# Fitting a Minibinder to a Bacteriovorax Nuclease Domain

An isoleucine in a loop of the target lies at the heart of this binding site, surrounded by hydrophobic side chains from the starting design. The target is a Phage-Barnase-EndoU-ColicinE5/D-RelE like nuclease 3 domain-containing protein from unclassified Bacteriovorax, possibly just one domain of it, and the binder is a helical protein of 69 residues. All structures and binding outcomes here are computed, not measured.

Target sequence: MKPTSLSEIKISPANIGIALITKLEIDLVHVNYGLDCNTKKYKGKARSNFSEVEIANIFSSLEGLFLNPTGKKDEYLYFAYKIKYLKKFHLLAFCIHKNSINTAGIITLYKIKN

Starting design: MSEAFKRNVDAIRKASLKMGVSDKEFERMMSKLLKLYREGGATDADIEKAVAFIAKNEDAVKFLIEVMQ

Structure prediction before any mutation:
Amino acid sequence: MKPTSLSEIKISPANIGIALITKLEIDLVHVNYGLDCNTKKYKGKARSNFSEVEIANIFSSLEGLFLNPTGKKDEYLYFAYKIKYLKKFHLLAFCIHKNSINTAGIITLYKIKN
Amino acid sequence: MSEAFKRNVDAIRKASLKMGVSDKEFERMMSKLLKLYREGGATDADIEKAVAFIAKNEDAVKFLIEVMQ
């Protein structure tokens, strides 16, 4: 079975806290299929169809906002932010390695129920 | 680097001093931050913008201190 594939996308520089993000790492399978937090399994069909460019544009909309990390583990800072996209709220989660503050790893993006 | 950049660095220095960071420690932290920016491919203009953001956000200064130790 092919492992999860990470894509790298350059973006216009975005200030996130002290980080200056110029590149995103994105796992589209993880984003669009999601991992069920309770069962730890990918869902049988996609919950969304985000493109890499869409995710990059959504992330870039955070430019200039001060975001506190929601967690820290090892060398990573973790962020979760509620954003409005296409008239619906979504959760965007990403991480930044403290020694590689030019890159954000996109963990997930999904529409919040309601 | 511009005059605005120097003002913003000085603002971060002053905020750091108020939080108990010595001038020597501030210089070390700032040098590390700028090195990471440049290694990540940031231009001088990118760096000026990022430093300006930090200078106007006291929580960002606190975060800088926590991360760049």
């Amino acid at each position: 079975m092919k492992p999860t594939s990470l894509s790298e996308i350059k973006i216009s520089p975005a200030n996130i806290g002290i980080a200056l993000i110029t590149k995103l790492e994105i796992d589209l399978v993880h984003v669009n299929y999601g991992l069920d937090c309770n069962t730890k399994k990918y869902k049988g069909k996609a919950r969304s169809n985000f493109s890499e460019v869409e995710i990059a544009n959504i992330f870039s909309s955070l430019e200039g906002l001060f975001l506190n990390p929601t967690g820290k583990k090892d060398e990573y800072l973790y962020f979760a932010y509620k954003i409005k996209y296409l008239k619906k709220f979504h959760l965007l989660a990403f991480c930044i390695h403290k020694n590689s503050i030019n890159t954000a790893g996109i963990i997930t993006l999904y529409k919040i129920k309601n | 680097m511009s005059e605005a950049f120097k003002r913003n660095v000085d603002a971060i220095r002053k905020a750091s001093l108020k939080m108990g960071v010595s001038d020597k420690e501030f210089e070390r932290m700032m040098s590390k931050l700028l090195k990471l920016y440049r290694e990540g491919g940031a231009t001088d203009a990118d760096i000026e913008k990022a430093v300006a953001f930090i200078a106007k956000n006291e929580d960002a200064v606190k975060f800088l201190i926590e991360v760049m130790q």

That central isoleucine is the target's Ile18. Each trial makes substitutions in the binder and is compared with the baseline, the best design so far.

## Helix 2 and its neighbors

Trial 1 makes Ser31Ala/Leu36Gln/Asp59Asn. Ser31 has no lasting contact, Leu36 rests on the target's Asn99 and Ile101, and Asp59 on its Phe66. If the binder takes on these substitutions, its engagement with the target will likely be enhanced, and this design becomes the baseline. Gln36 keeps the packing and adds hydrogen bonds to the backbone of the target's Ser100 and Ile101, while its own backbone bonds to Asn102. The other positions' contacts are unchanged. An amide suits exposed loop backbone, though the trial does not isolate its effect.

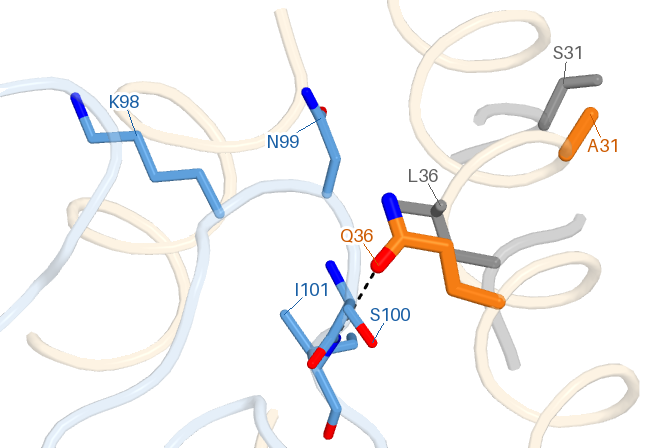
Leu36Gln and Ser31Ala with the target's Lys98 to Ile101, showing old side chains in gray, new ones in orange and target residues in blue. Only one of the repeated predictions is pictured each time, with dashes for its possible hydrogen bonds; a bond that most other predictions lack is treated as absent in the text.

Trial 2 makes Ala42Pro/Leu64Phe. Ala42, in a loop, grazes the target's Leu20, and Leu64 packs against its Ile18. Adding the pair should make binding tighter, and both are carried forward. Pro42 lies against the target's Pro13, Leu20 and Thr22, whereas Phe64 only brushes Ile18. The proline, which adds nonpolar surface and may stiffen the loop, is the likelier contributor.

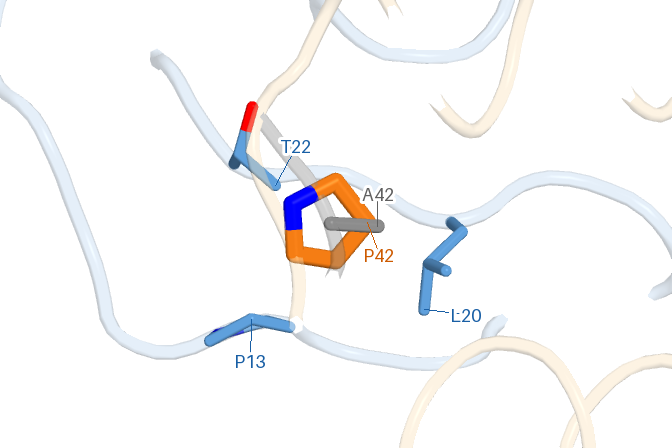
Ala42Pro with the target's Pro13, Leu20 and Thr22.

Trial 3 makes Lys32Arg/Gln36Leu/Phe64Met. Lys32 hydrogen-bonds to the target's Asn99, Gln36 now bonds to the backbone of Lys98 as well as Ser100 and Ile101, and Phe64 skims Ile18. The variant shows poorer predicted binding and is dropped. Arg32 and Met64 reproduce the old contacts, but Leu36 keeps only the packing, and Pro42 leaves the target's Pro13. The missing hydrogen bonds are a plausible cause.

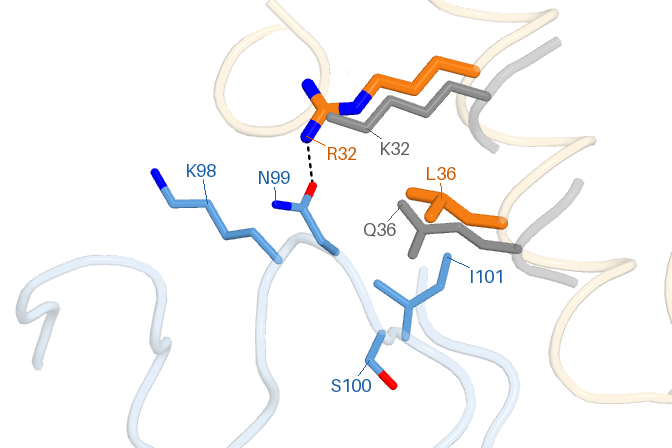
Gln36Leu and Lys32Arg with the target's Lys98 to Ile101.

Trial 4 makes Gln36Tyr/Glu39His/Lys49Arg. Gln36 holds the same target loop, Glu39 grazes the target's Asn102, and Lys49 forms a salt bridge with its Glu63. With these substitutions, engagement will likely be severely impaired, so the baseline stands. His39 and Arg49 behave like their predecessors, but Tyr36 packs without hydrogen bonding. The binder's Lys32 also loses Asn99, and its Tyr37 loses Ile101, suggesting that the bulky ring disturbs its neighbors.

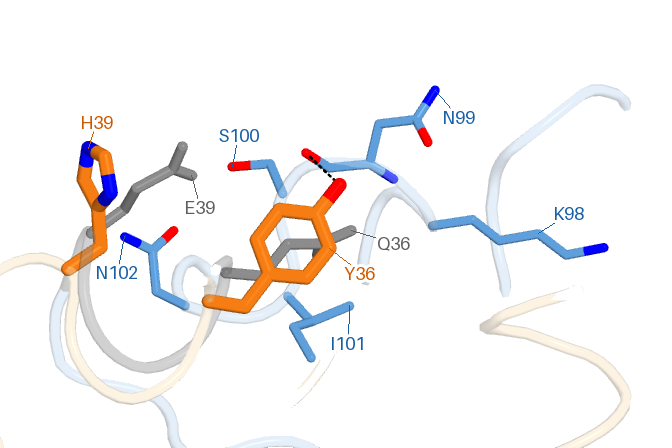
Gln36Tyr and Glu39His with the target's Lys98 to Asn102.

Trial 5 makes Tyr37Ile/Glu39Asp/Lys49Arg. Tyr37 hydrogen-bonds to the backbone of the target's Ile18 and packs against Ile18, Leu20 and Ile101, while Glu39 and Lys49 sit as before. Adding these should make binding much weaker, and they are discarded. Asp39 still grazes Asn102, and Arg49 keeps the salt bridge and gains a bond to the target's Pro13 backbone. Ile37, however, retains only Leu20, probably because it lacks both the reach and the hydroxyl of tyrosine.

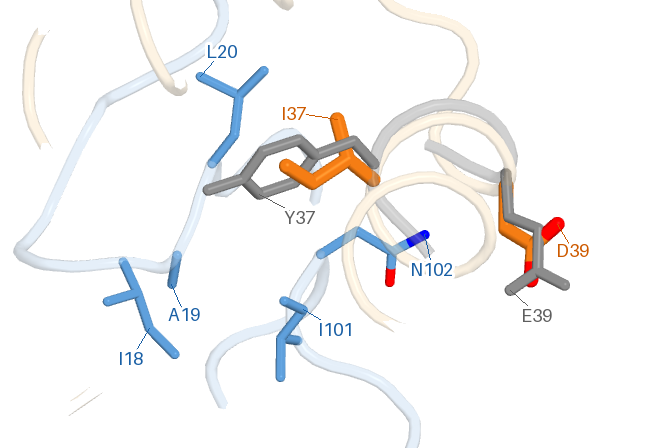
Tyr37Ile and Glu39Asp with the target's Ile18, Ala19, Leu20, Ile101 and Asn102.

Trial 6 makes Tyr37Asn alone, replacing the ring that spans the target's Ile18, Leu20 and Ile101. The variant shows far poorer predicted binding and is not kept. Asn37 hydrogen-bonds to the target's Asn102 but gives up every tyrosine contact, and Gln36 loses its bond to Ser100. A small polar side chain apparently cannot fill this hydrophobic space.

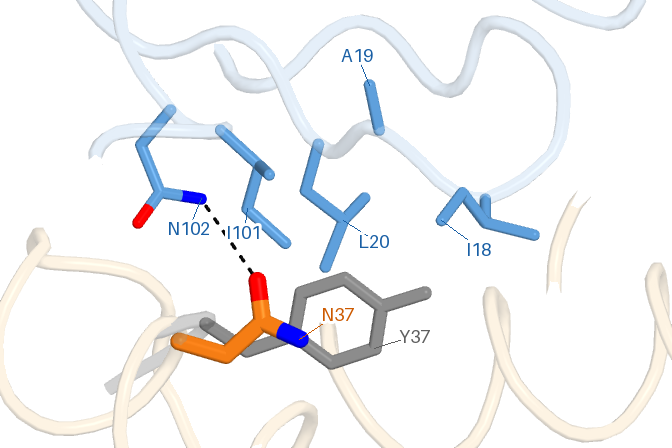
Tyr37Asn with the target's Ile18, Ala19, Leu20, Ile101 and Asn102.

## Helices 3 and 4

Trial 7 makes Lys49Pro, at the helix 3 residue paired with the target's Glu63. If the binder takes on this proline, engagement will likely be impaired, and the baseline stays. Pro49 has no stable contact, the binder's Gly40 loses a backbone hydrogen bond to the target's Thr22, and Pro42 loses Pro13. Proline lacks the amide hydrogen a helix needs, so distortion may matter more than the lost charge.

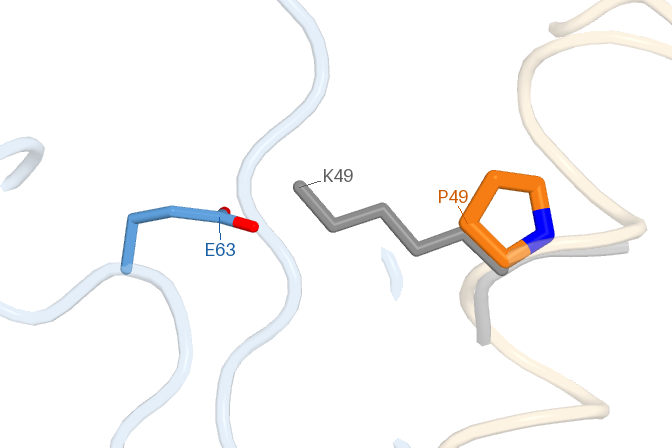
Lys49Pro with the target's Glu63.

Trial 8 makes Leu33His/Ala50Gln/Ile54Met. Leu33 lightly touches the target's Ile18 and Ile101, Ala50 grazes its Asn15 and Leu20, and Ile54 packs on Ile18. Adding these should make binding much weaker, so none is retained. No reliable arrangement of the complex emerges. Polar groups at positions 33 and 50 may disrupt close nonpolar packing, but there are no contacts to confirm this.

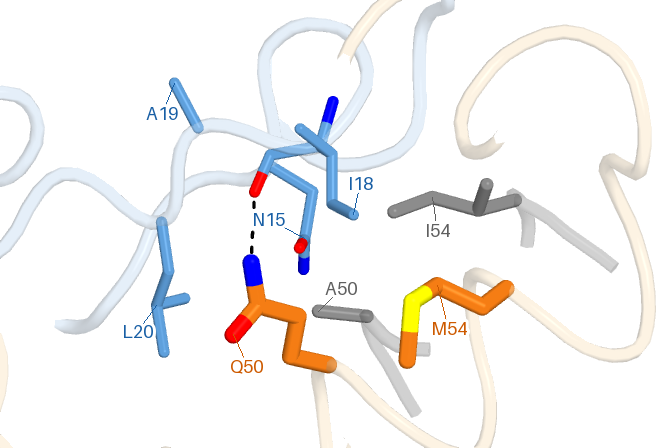
Ala50Gln and Ile54Met with the target's Asn15, Ile18, Ala19 and Leu20.

Trial 9 makes Phe63Leu in helix 4, where the ring contacts the target's Ile18, Phe66, Pro69 and Leu77. The variant shows better predicted binding and becomes the baseline. Leu63 keeps all but Leu77, which the binder's Val67 takes up. Tyr37 gains the target's Ala19 and Glu66 packs against its Lys72, although Lys32 releases Asn99. The smaller side chain may let the helices settle more snugly.

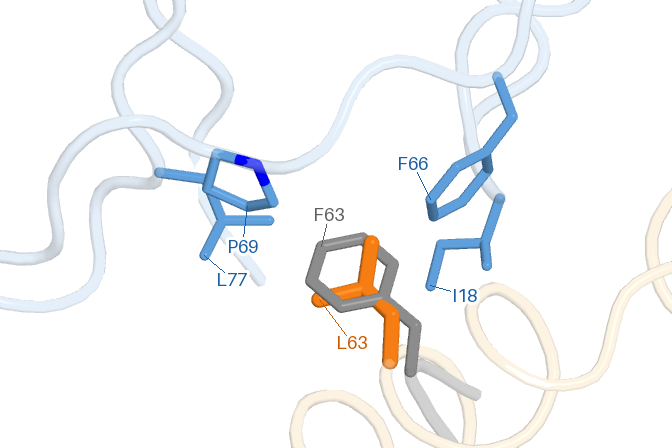
Phe63Leu with the target's Ile18, Phe66, Pro69 and Leu77.

Trial 10 makes Ile47Leu, at a helix 3 residue in faint contact with the target's Leu20. With leucine here, engagement will likely be impaired, so isoleucine stays. Leu47 touches Leu20 just as lightly, while Pro42 slips off the target's Pro13. The altered branching may shift the nearby binder loop, but the direct contacts explain little.

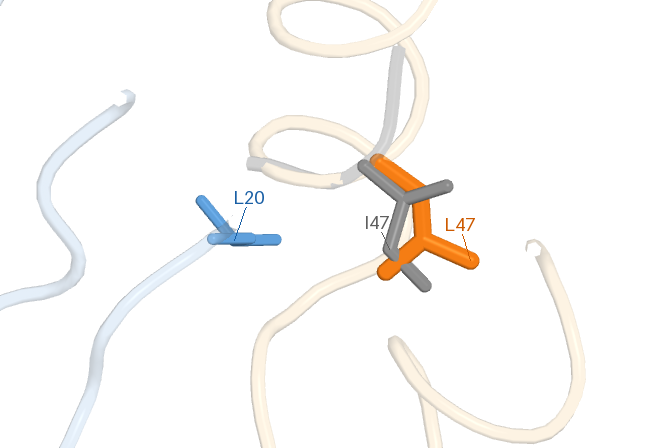
Ile47Leu with the target's Leu20.

Trial 11 makes Phe53Val/Ile54Arg/Glu66Asp. Phe53 packs against the target's Asn15 and Phe66, Ile54 against Ile18, and Glu66 both packs and pairs with Lys72. Adding these should make binding far weaker, and they are rejected. Arg54 still meets Ile18 and hydrogen-bonds to Asn15 and the backbone from Gly17 to Ala19. Yet Val53 and Asn59 lose the target's Phe66, and Asp66 keeps only the salt bridge. The new bonds seem not to repay the lost packing and the cost of burying a charge.

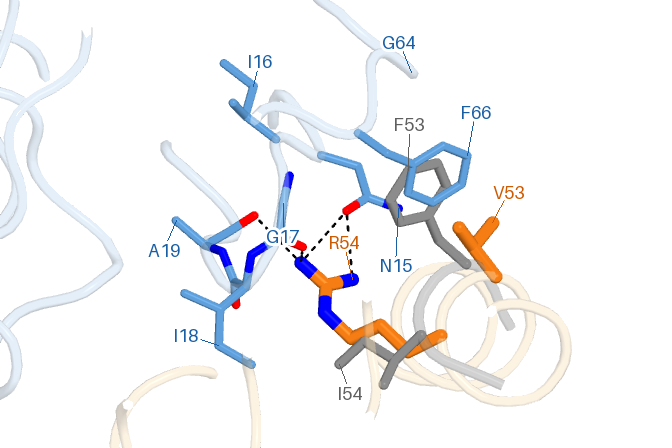
Ile54Arg and Phe53Val with the target's Asn15 to Ala19, Gly64 and Phe66.

## The target's loops and the rim

Trial 12 makes Gln36Ala/Tyr37Val/Met68Gly. Gln36 and Tyr37 bond to the backbone of the target's Lys98 and Ile18 loops, respectively, and Met68 brushes Ile18, Lys98 and Ile101. The variant shows far poorer predicted binding and is set aside. Its placement on the target is uncertain. Shortening the two hydrogen-bonding side chains probably removes an anchor, and glycine may also loosen helix 4.

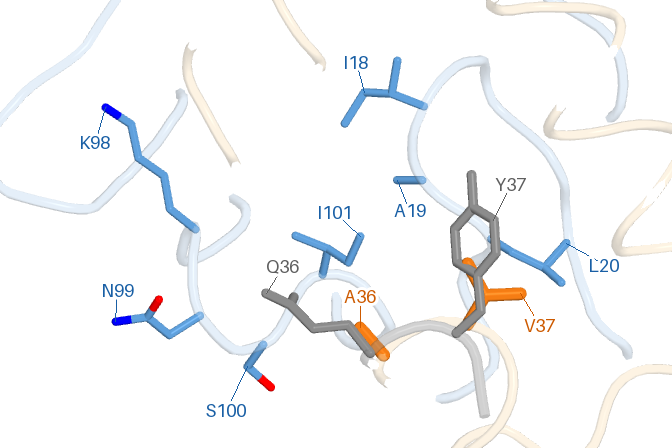
Gln36Ala and Tyr37Val with the target's Ile18 to Leu20 and Lys98 to Ile101.

Trial 13 makes Lys49Met. In this baseline, Lys49 merely grazes the target's Asn15. If the binder takes on methionine, engagement will likely be preserved, and without a gain the lysine stays. Met49 makes no persistent contact. The charge thus seems dispensable here, consistent with proline having harmed the helix itself.

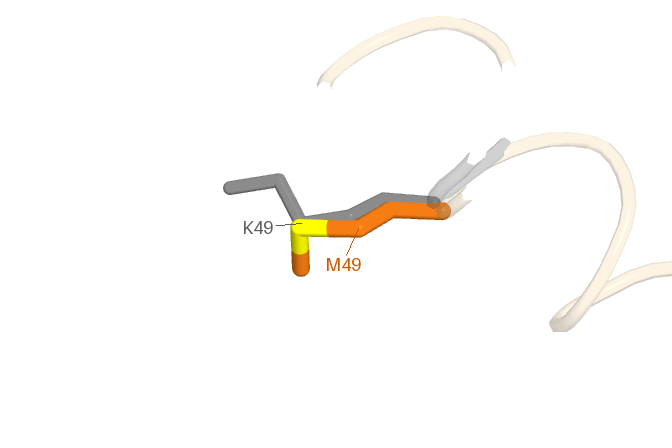
Lys49Met, with no target residue near enough to be drawn.

Trial 14 makes Pro42Leu/Glu66Arg. Pro42 rests on the target's Pro13 and Leu20, and Glu66 pairs with its Lys72. Adding these should make binding much weaker, and the baseline is retained. The complex cannot be modelled with confidence. Arginine could repel Lys72 and leucine could relax the loop, but their effects cannot be separated.

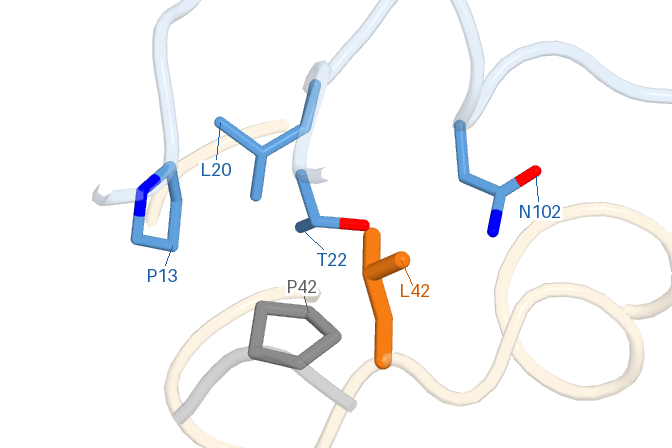
Pro42Leu with the target's Pro13, Leu20, Thr22 and Asn102.

Trial 15 makes Asn59Asp, restoring the starting residue beside the target's Phe66. The variant shows essentially unchanged predicted binding, and Asn59 remains. Aspartate has a similar shape and packs on the same ring, suggesting that this position contributed little in trial 1.

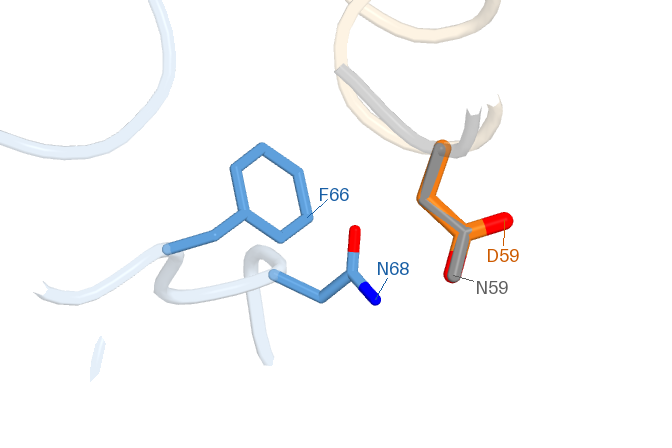
Asn59Asp with the target's Phe66 and Asn68.

Trial 16 makes Asp46Tyr, where helix 3 meets the target's Pro13. With tyrosine here, engagement will likely be preserved, and the baseline is unchanged. Tyr46 also packs on Pro13, while Lys32 regains the target's Asn99 and Pro42 its Thr22. The position may be open enough to accept a ring without benefiting from it.

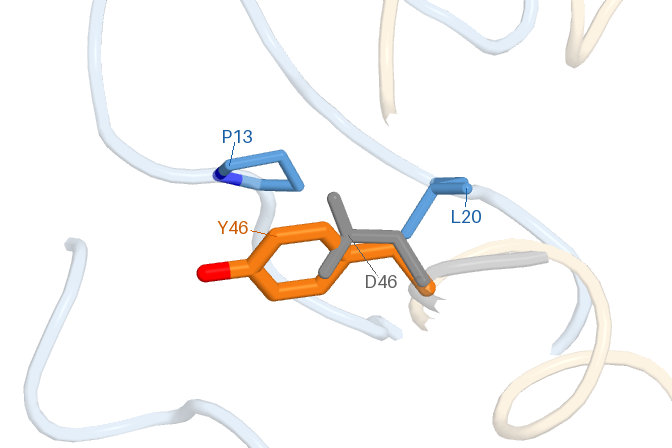
Asp46Tyr with the target's Pro13 and Leu20.

Trial 17 makes Val67Leu. Val67 nestles among the target's Ile18, Leu77 and Lys98. Adding leucine should make binding weaker, so valine is kept. Leu67 loses Lys98, and Gln36 loses its bond to that residue's backbone, although Lys49 pairs again with the target's Glu63. The longer side chain may nudge the Lys98 loop away.

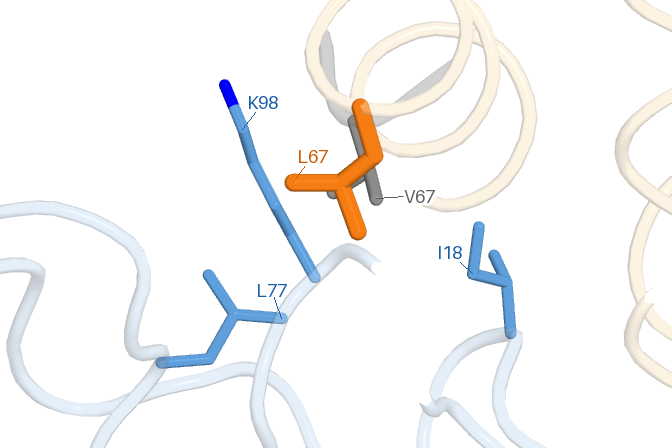
Val67Leu with the target's Ile18, Leu77 and Lys98.

## The assembled interface

The best design is that of trial 9, carrying Ser31Ala/Leu36Gln/Ala42Pro/Asp59Asn/Phe63Leu/Leu64Phe. It is predicted to bind far better than the starting design, with a confidently modelled interface.

Final design: MSEAFKRNVDAIRKASLKMGVSDKEFERMMAKLLKQYREGGPTDADIEKAVAFIAKNENAVKLFIEVMQ

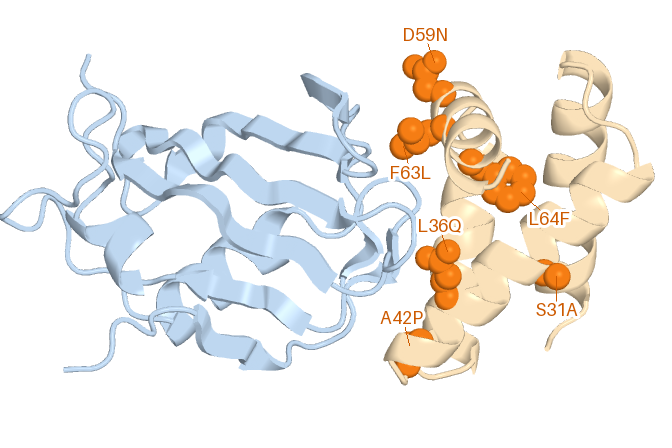
The final complex, with the target in pale blue, the binder in pale orange and side chains that differ from the start as orange spheres.

The predictions favor a hydrophobic enclosure around the target's Ile18, formed by the binder's Tyr37, Ile54, Leu63 and Val67. Fit appears to matter more than bulk, since leucine is preferred to phenylalanine at 63 and valine to leucine at 67. Position 37 favors tyrosine, which combines broad packing with a hydrogen bond to the target's backbone. On evidence from combined substitutions, the predictions also favor Gln36 for the backbone of the target's Lys98 loop, Pro42 against its Pro13 and Leu20, Phe53 against its Phe66, and Glu66 opposite its Lys72.

Binder positions 46, 49 and 59 tolerate the tyrosine, methionine and aspartate tried there, respectively. The predictions disfavor shrinking Tyr37, putting proline at 49 and exchanging Ile47 for leucine. Less certainly, they argue against removing the amide at 36, placing polar or charged side chains in the packing around the target's Ile18, and facing its Lys72 with a positive charge.